The target is a toxin from Actinomycetota, possibly just one domain of it.

Target sequence: MRPQWGEVWWCDTVTAGRRPCVVLSRNAAISRLDKVLVVPATTTVRGLESEVELDPDHDAVPRWCVLNLDTPEVLPRSAFSERVGSLSFDRMQQVCRALAAAVDCR

Starting nanobody, numbered sequentially: QVQLQESGGGLVQAGGSLRLSCAASGNTSIIDQVGWYRQAPGKEREFVAGITATGTRYADSVKGRFTISRDNAKNTVYLQMNSLKPEDTAVYYCAAFIDGEPDAYWGQGTQVTVSS

Predicted structure:
């Protein structure tokens, strides 16, 4: 099964073990490349503009968590094990704004 | 391995209060997050409140009425439920989440019944 933009998957991350991760790569890139850009979920809150809070009441995540767009990872498809669901379009817009902040594109 | 035991449920009239407890035992030092969930008859289990090292979170339906807290010395997480409504009637479960593990450890649940 191929991950798609805006989906949440359990992934084996490089730095932090197995975590829910949000797919940032556009679908066109995923279909052509071995690697997928993701942001792993964490419970560490730093108060940064690059952070997006997710919760299981509104989002397809198994528990409360934070995405820190300062720490994305590139993972091979083999790191993706189980699809959790998809974030809403509005939530992905928040993620995109946080990523723009993380890379100083504003 | 972690074991959880809920307590404090019961029958209460609308507008009343209850405090639920979730006592954790076993390897409790590895718990990353504790949450309260509830399941009403014929409905799916839903998130109520969660607590991590950095803060607390609440479902919209309970904000301002419920408070999650913890006592680390007793390895116990509490859910103070105020201004209870009949729609709060459910079996309440606590769940412990371990960093890197996809599945939670669940308690057996405690019944909360709110009569009008």
């Amino acid at each position: 099964m191929r991950p798609q933009w805006g989906e949440v998957w359990w992934c084996d991350t490089v730095t932090a073990g197995r975590r829910p991760c949000v797919v940032l790569s556009r679908n066109a890139a995923i279909s052509r490349l071995d690697k997928v850009l993701v942001v792993p979920a964490t419970t560490t809150v730093r108060g940064l503009e690059s952070e997006v809070e997710l919760d299981p009441d509104h989002d397809a995540v198994p528990r409360w968590c934070v995405l820190n767009l300062d720490t994305p990872e590139v993972l091979p498809r083999s790191a993706f094990s189980e699809r959790v669901g998809s974030l809403s379009f509005d939530r992905m817009q928040q993620v995109c704004r946080a990523l723009a902040a993380a890379v100083d594109c504003r | 391995q972690v074991q959880l035991q809920e307590s404090g449920g019961g029958l209460v009239q609308a507008g009343g209060s209850l405090r639920l407890s979730c006592a954790a035992s076993g390897n409790t030092s590895i718990i990353d997050q504790v949450g309260w969930y509830r399941q009403a008859p014929g409905k799916e289990r839903e998130f109520v409140a969660g607590i991590t090292a950095t803060g607390t979170r609440y479902a919209d339906s309970v904000k301002g009425r419920f408070t999650i807290s913890r006592d680390n010395a007793k390895n116990t997480v509490y859910l103070q439920m105020n201004s209870l409504k009949p729609e709060d009637t459910a079996v309440y479960y606590c769940a412990a989440f371990i960093d890197g593990e996809p599945d939670a450890y669940w308690g057996q649940g405690t019944q909360v019944t709110v009569s009008s």

All structures and effects on binding here are computed guesses, and none has been measured.

## Trial 1: R57->Y

Binder R57, in CDR2, lies against target E53 and W64 and forms a salt bridge with E53. With tyrosine the design ranks higher and becomes the reference. Y57 gives up the salt bridge but keeps the W64 contact, so an aromatic neighbor for that tryptophan seems worth more than the charge pair.

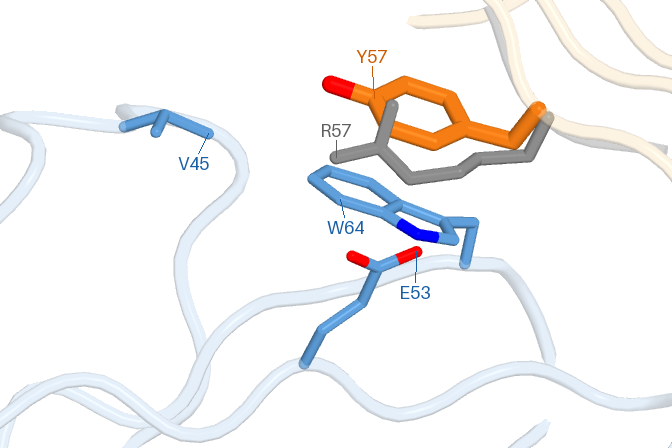
R57->Y near target V45, E53 and W64, with the old side chain gray, the new one orange and the target blue. Only one of the repeated predictions is pictured each time, with dashes for its possible hydrogen bonds; a bond that most other predictions lack is treated as absent in the text.

## Trial 2: P102->R

P102, in CDR3, rests on target W10 and R18. The predicted effect of arginine is strongly positive, and it is carried forward. R102 keeps both contacts, adds a salt bridge to target E82 and makes a backbone hydrogen bond to target R63. Arginine probably helps through its reach and charge, and perhaps by freeing the backbone from proline's ring.

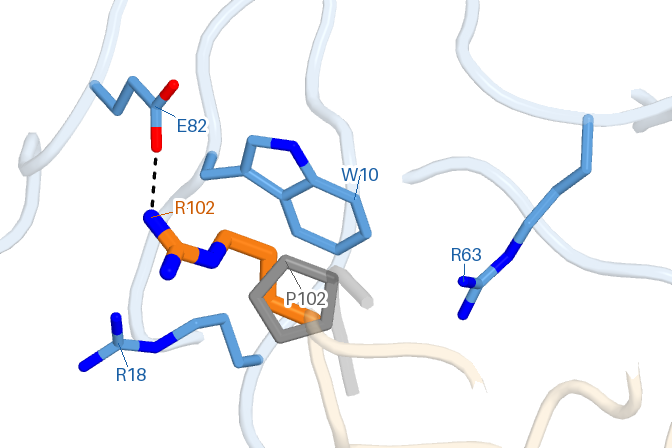
P102->R with target W10, R18, R63 and E82.

## Trial 3: T52->S

T52, in CDR2, nestles against target T43 and W64. The serine variant ranks much lower. S52 only grazes T43 and leaves W64, suggesting that in this background threonine's methyl group helps keep the loop seated.

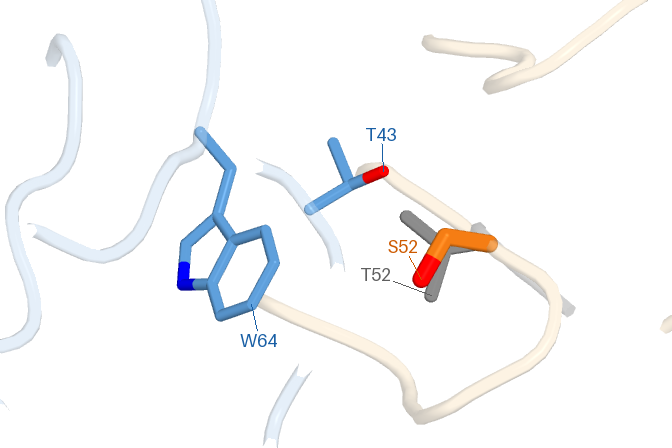
T52->S beside target T43 and W64.

## Trial 4: Y57->K

Y57 leans on target W64. Lysine is predicted to impair binding severely. K57 restores the salt bridge to target E53 and touches target D55 and W64, while binder Y37 and D60 lose hydrogen bonds to the target. Both positive residues have now trailed tyrosine despite pairing with E53, which points to the ring as the useful feature.

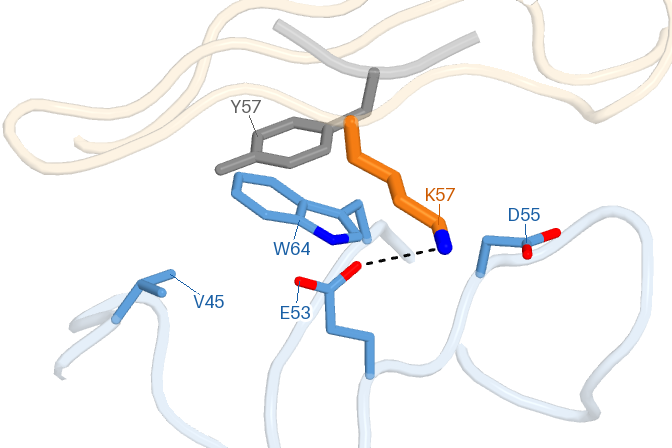
Y57->K with target V45, E53, D55 and W64.

## Trial 5: G100->W

G100, in CDR3, shares a backbone-to-backbone hydrogen bond with target R18. With tryptophan, the modelled interaction gets much weaker. W100 touches a broad target patch including W10, R19, P20 and R63, but that hydrogen bond disappears, as does the salt bridge from binder D99 to target R19. The bulky ring likely makes room for itself by displacing better interactions.

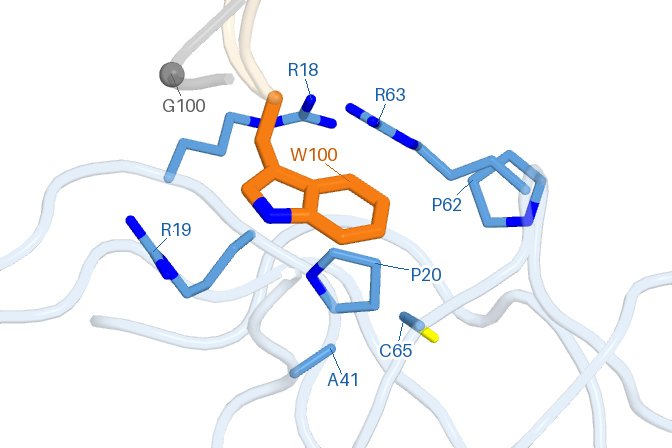
G100->W, with the old binder laid onto the new pose, near target R18, R19, P20 and R63.

## Trial 6: T52->S and Y58->E

T52 contacts target T43 and W64, while Y58 has no consistent partner on the target. The pair is predicted to be advantageous and gives the new reference. S52 now touches both T43 and W64 and hydrogen-bonds to the T43 backbone, and binder Q33 gains contact with target T43 and R63.

Since serine alone fared badly, E58 appears to change how it is accommodated. However, E58 has no lasting target contact either, so the contacts do not explain how, and Y58->E is not tested alone.

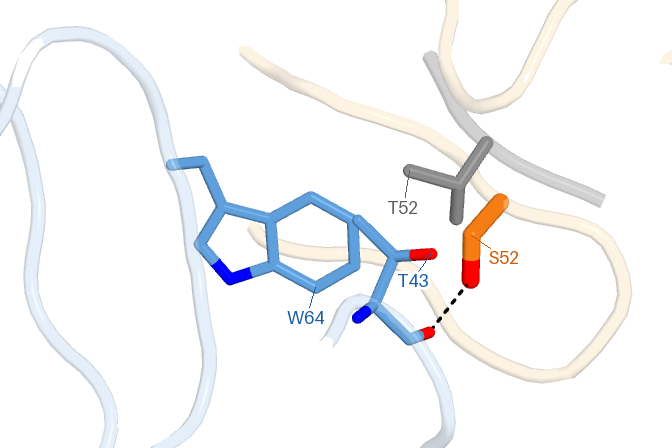
T52->S with target T43 and W64.

## Trial 7: F97->K and G100->R

In CDR3, F97 lies along target R63, and G100 just brushes target W10, R18 and R63. This combination ranks far lower, and no reliable binding arrangement emerges. Adding positive charge beside target arginines could cause repulsion, though neither mutation can be singled out.

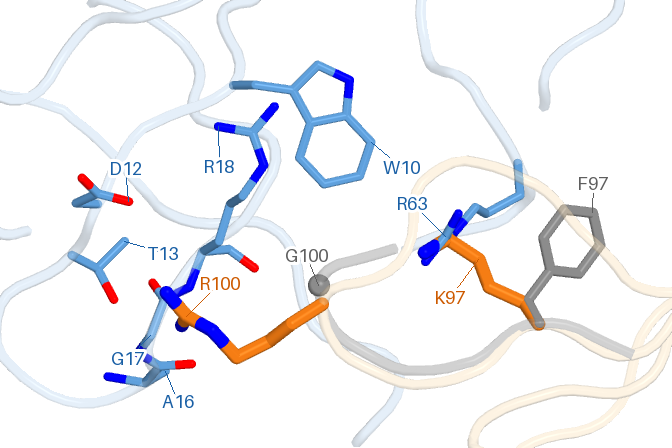
F97->K and G100->R, laid onto the reference pose, near target W10, R18 and R63.

## Trial 8: G50->W

G50, in CDR2, makes only slight contact with target W64. Tryptophan is predicted to be very damaging, leaving the nanobody's placement uncertain. Glycine may be providing the space that W64 needs.

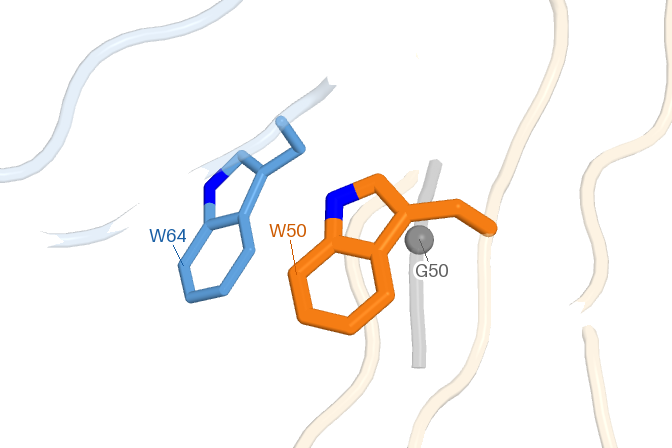
G50->W next to target W64.

## Trial 9: I98->S and E101->G

Both CDR3 residues hydrogen-bond to target R63 through their backbones. The predicted effect is strongly negative, with no dependable model of the complex. Backbone bonds can survive a side-chain swap in principle, so the cause may be a looser loop or the loss of negative charge near R63.

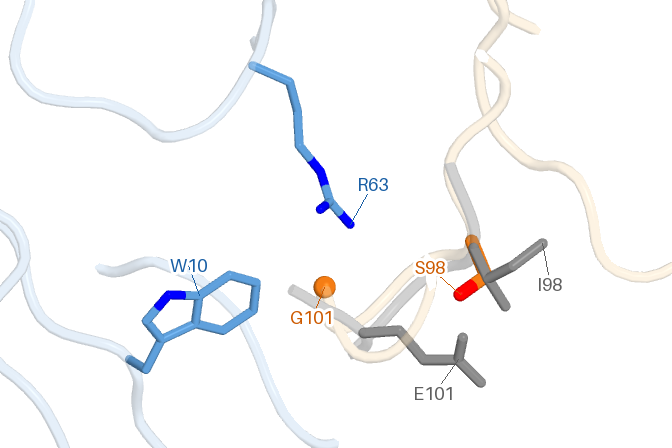
I98->S and E101->G, laid onto the reference pose, with target W10 and R63.

## Trial 10: F97->D and R102->Y

F97 contacts target R63. R102 pairs with target E82 and makes a backbone hydrogen bond to R63, although it sits near the like charge of target R18. The double mutant ranks much lower and cannot be placed with confidence. Losing either the ring at 97 or the E82 salt bridge could be responsible.

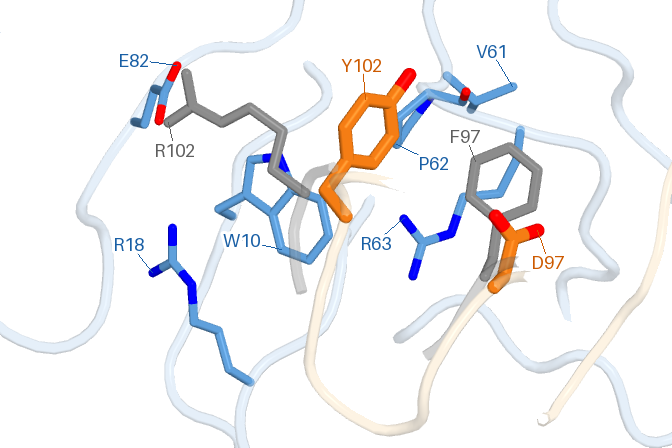
F97->D and R102->Y, laid onto the reference pose, near target R18, R63 and E82.

## Trial 11: G55->S

Binder G55, in CDR2, skims target V45 and W64. Serine is predicted to impair binding. S55 contacts both and hydrogen-bonds to the backbone of target T43 and V45, but in CDR1, D32 and Q33 lose their packing against T43. The added side chain may shift the nanobody, trading existing contacts for local ones.

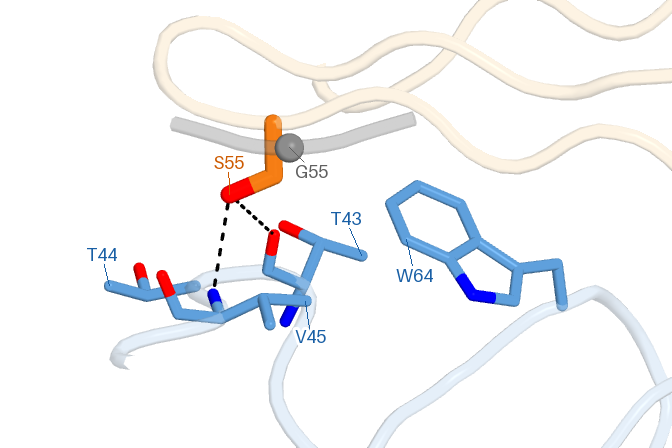
G55->S with target T43, T44, V45 and W64.

## Trial 12: S52->F and T54->V

In CDR2, S52 touches target T43 and W64 and hydrogen-bonds to the T43 backbone, while T54 bonds to the backbone of target T43 and V45. Here the modelled interaction weakens sharply. F52 rests on W64 and V54 on V45, but those hydrogen bonds are gone. Together, the results suggest that this stretch of target backbone prefers hydroxyl partners to hydrophobic ones.

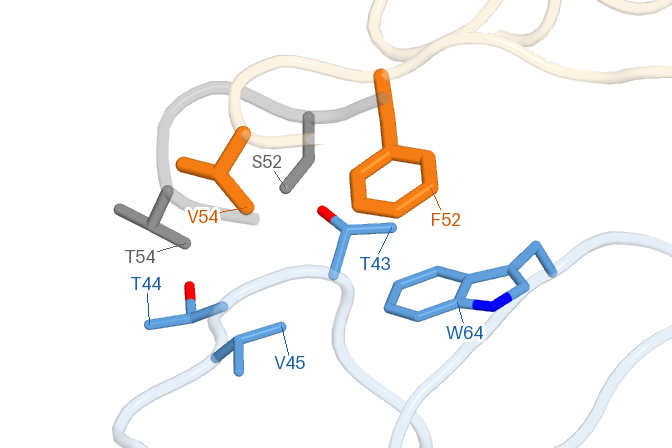
S52->F and T54->V beside target T43, V45 and W64.

## Trial 13: G55->D

The reference still has G55, lightly touching target V45 and W64. Aspartate ranks lower. It contacts both and hydrogen-bonds to the V45 backbone, yet binder D32 and Q33 come away from target T43. As with serine, the local gain seems to come at CDR1's expense.

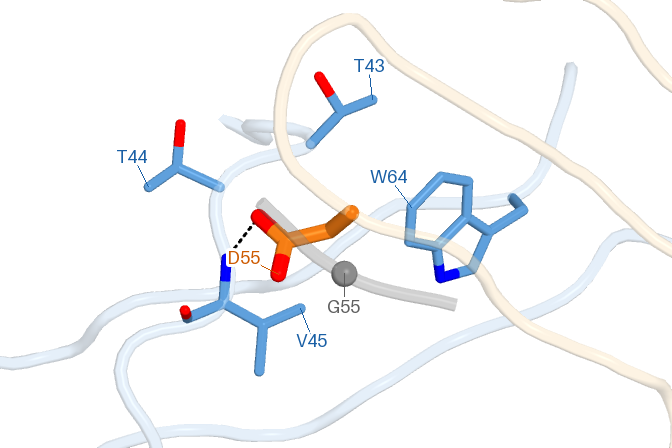
G55->D near target T43, V45 and W64.

## Trial 14: Q33->W

Q33, in CDR1, fits against target T43 and R63 and hydrogen-bonds to the backbone of target W64. Tryptophan is predicted to be highly damaging, and no convincing complex results. Its rigid ring is probably too large for this central spot and a poor substitute for glutamine's amide.

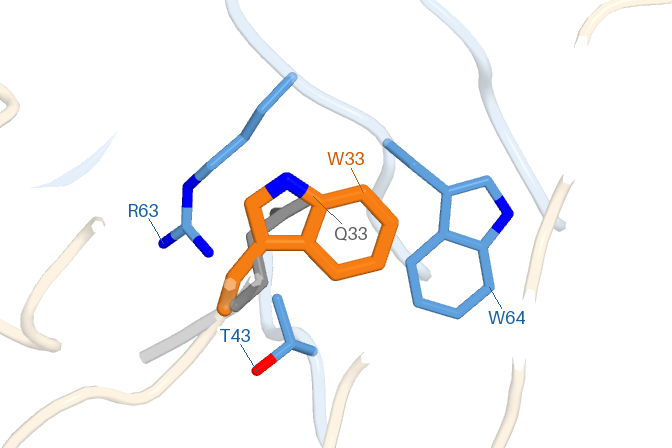
Q33->W among target T43, R63 and W64.

## Trial 15: T54->I and F97->Y

T54 hydrogen-bonds to the backbone of target T43 and V45, and F97 sits against target R63. The predicted effect is large and negative, with the binding mode unresolved. Removing the hydroxyl at 54 is a plausible cause, as in trial 12, but the tyrosine could also contribute.

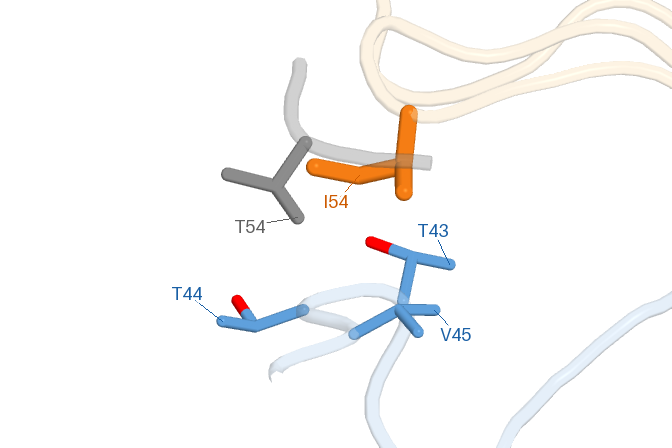
T54->I with target T43, T44 and V45.

## Trial 16: G55->N

G55 has only glancing contact with target V45 and W64. With asparagine, the design ranks far lower. N55 presses against both without a hydrogen bond, and binder D32 and Q33 again lose packing against target T43. It seems to pay the same price as serine and aspartate with less in return.

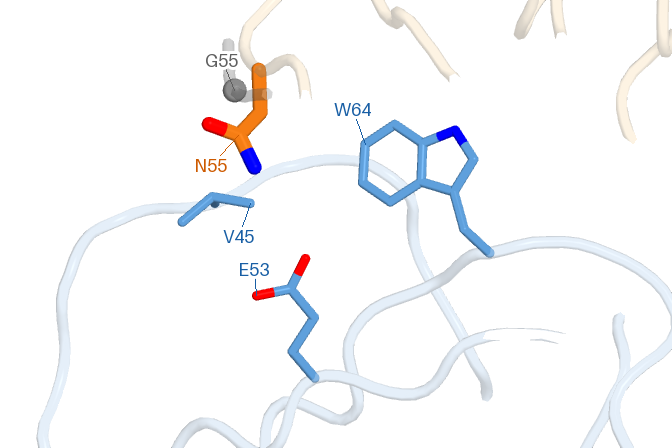
G55->N with target V45, E53 and W64.

## Trial 17: F97->H

The ring of F97 lies against target R63. Histidine is predicted to be tolerated, ranking about level, and the reference keeps phenylalanine. H97 preserves the R63 contact, although binder R102 loses its backbone bond to that residue. Either flat ring seems able to serve as the arginine's neighbor.

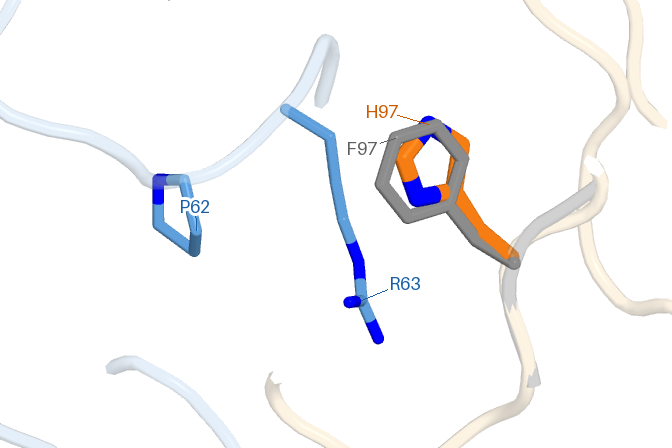
F97->H beside target P62 and R63.

## Trial 18: G55->L

G55 sits at the edge of target V45 and W64. Leucine is predicted to impair binding greatly, and gives no trustworthy placement. Small, charged, polar and hydrophobic side chains all trail glycine here, implying tight space or a backbone turn that needs glycine.

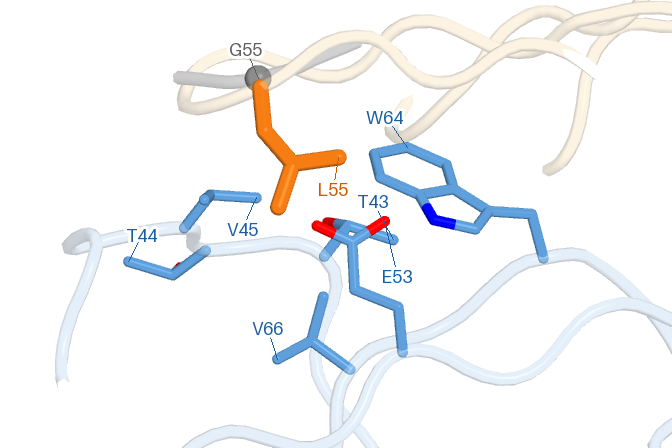
G55->L, laid onto the reference pose, near target T43, V45, E53 and W64.

## What the target wants

The best design comes from trial 6 and carries T52->S, R57->Y, Y58->E and P102->R. It ranks far above the start, and its interface is predicted with confidence.

Final sequence: QVQLQESGGGLVQAGGSLRLSCAASGNTSIIDQVGWYRQAPGKEREFVAGISATGTYEADSVKGRFTISRDNAKNTVYLQMNSLKPEDTAVYYCAAFIDGERDAYWGQGTQVTVSS

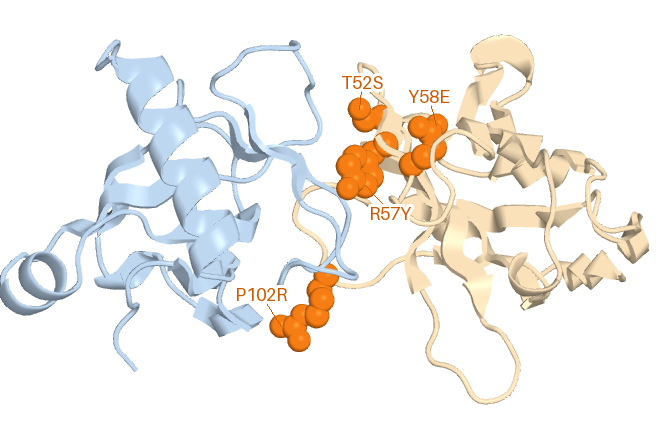
The final complex, with the target pale blue, the binder pale orange and the changed side chains as orange spheres.

Around target T43 and V45, the predictions favor small hydrogen-bonding side chains: binder D32, T54 and S52, the last only alongside E58. At target W64 they favor aromatic contact from Y57 and framework F47, with Q33 bonding to its backbone. In this design Y57 also hydrogen-bonds to target D55.

In CDR3, they favor phenylalanine or histidine at 97 against target R63, and a loop whose backbone bonds to that arginine from positions 98, 101 and 102. The favored charge pairs are binder D99 with target R19 and binder R102 with target E82.

The predictions disfavor any tested side chain at binder position 55, tryptophan at 33, 50 or 100, positive charge at 57, and combinations that remove the hydroxyl at 54. An added contact or salt bridge is worth checking against what it displaces elsewhere.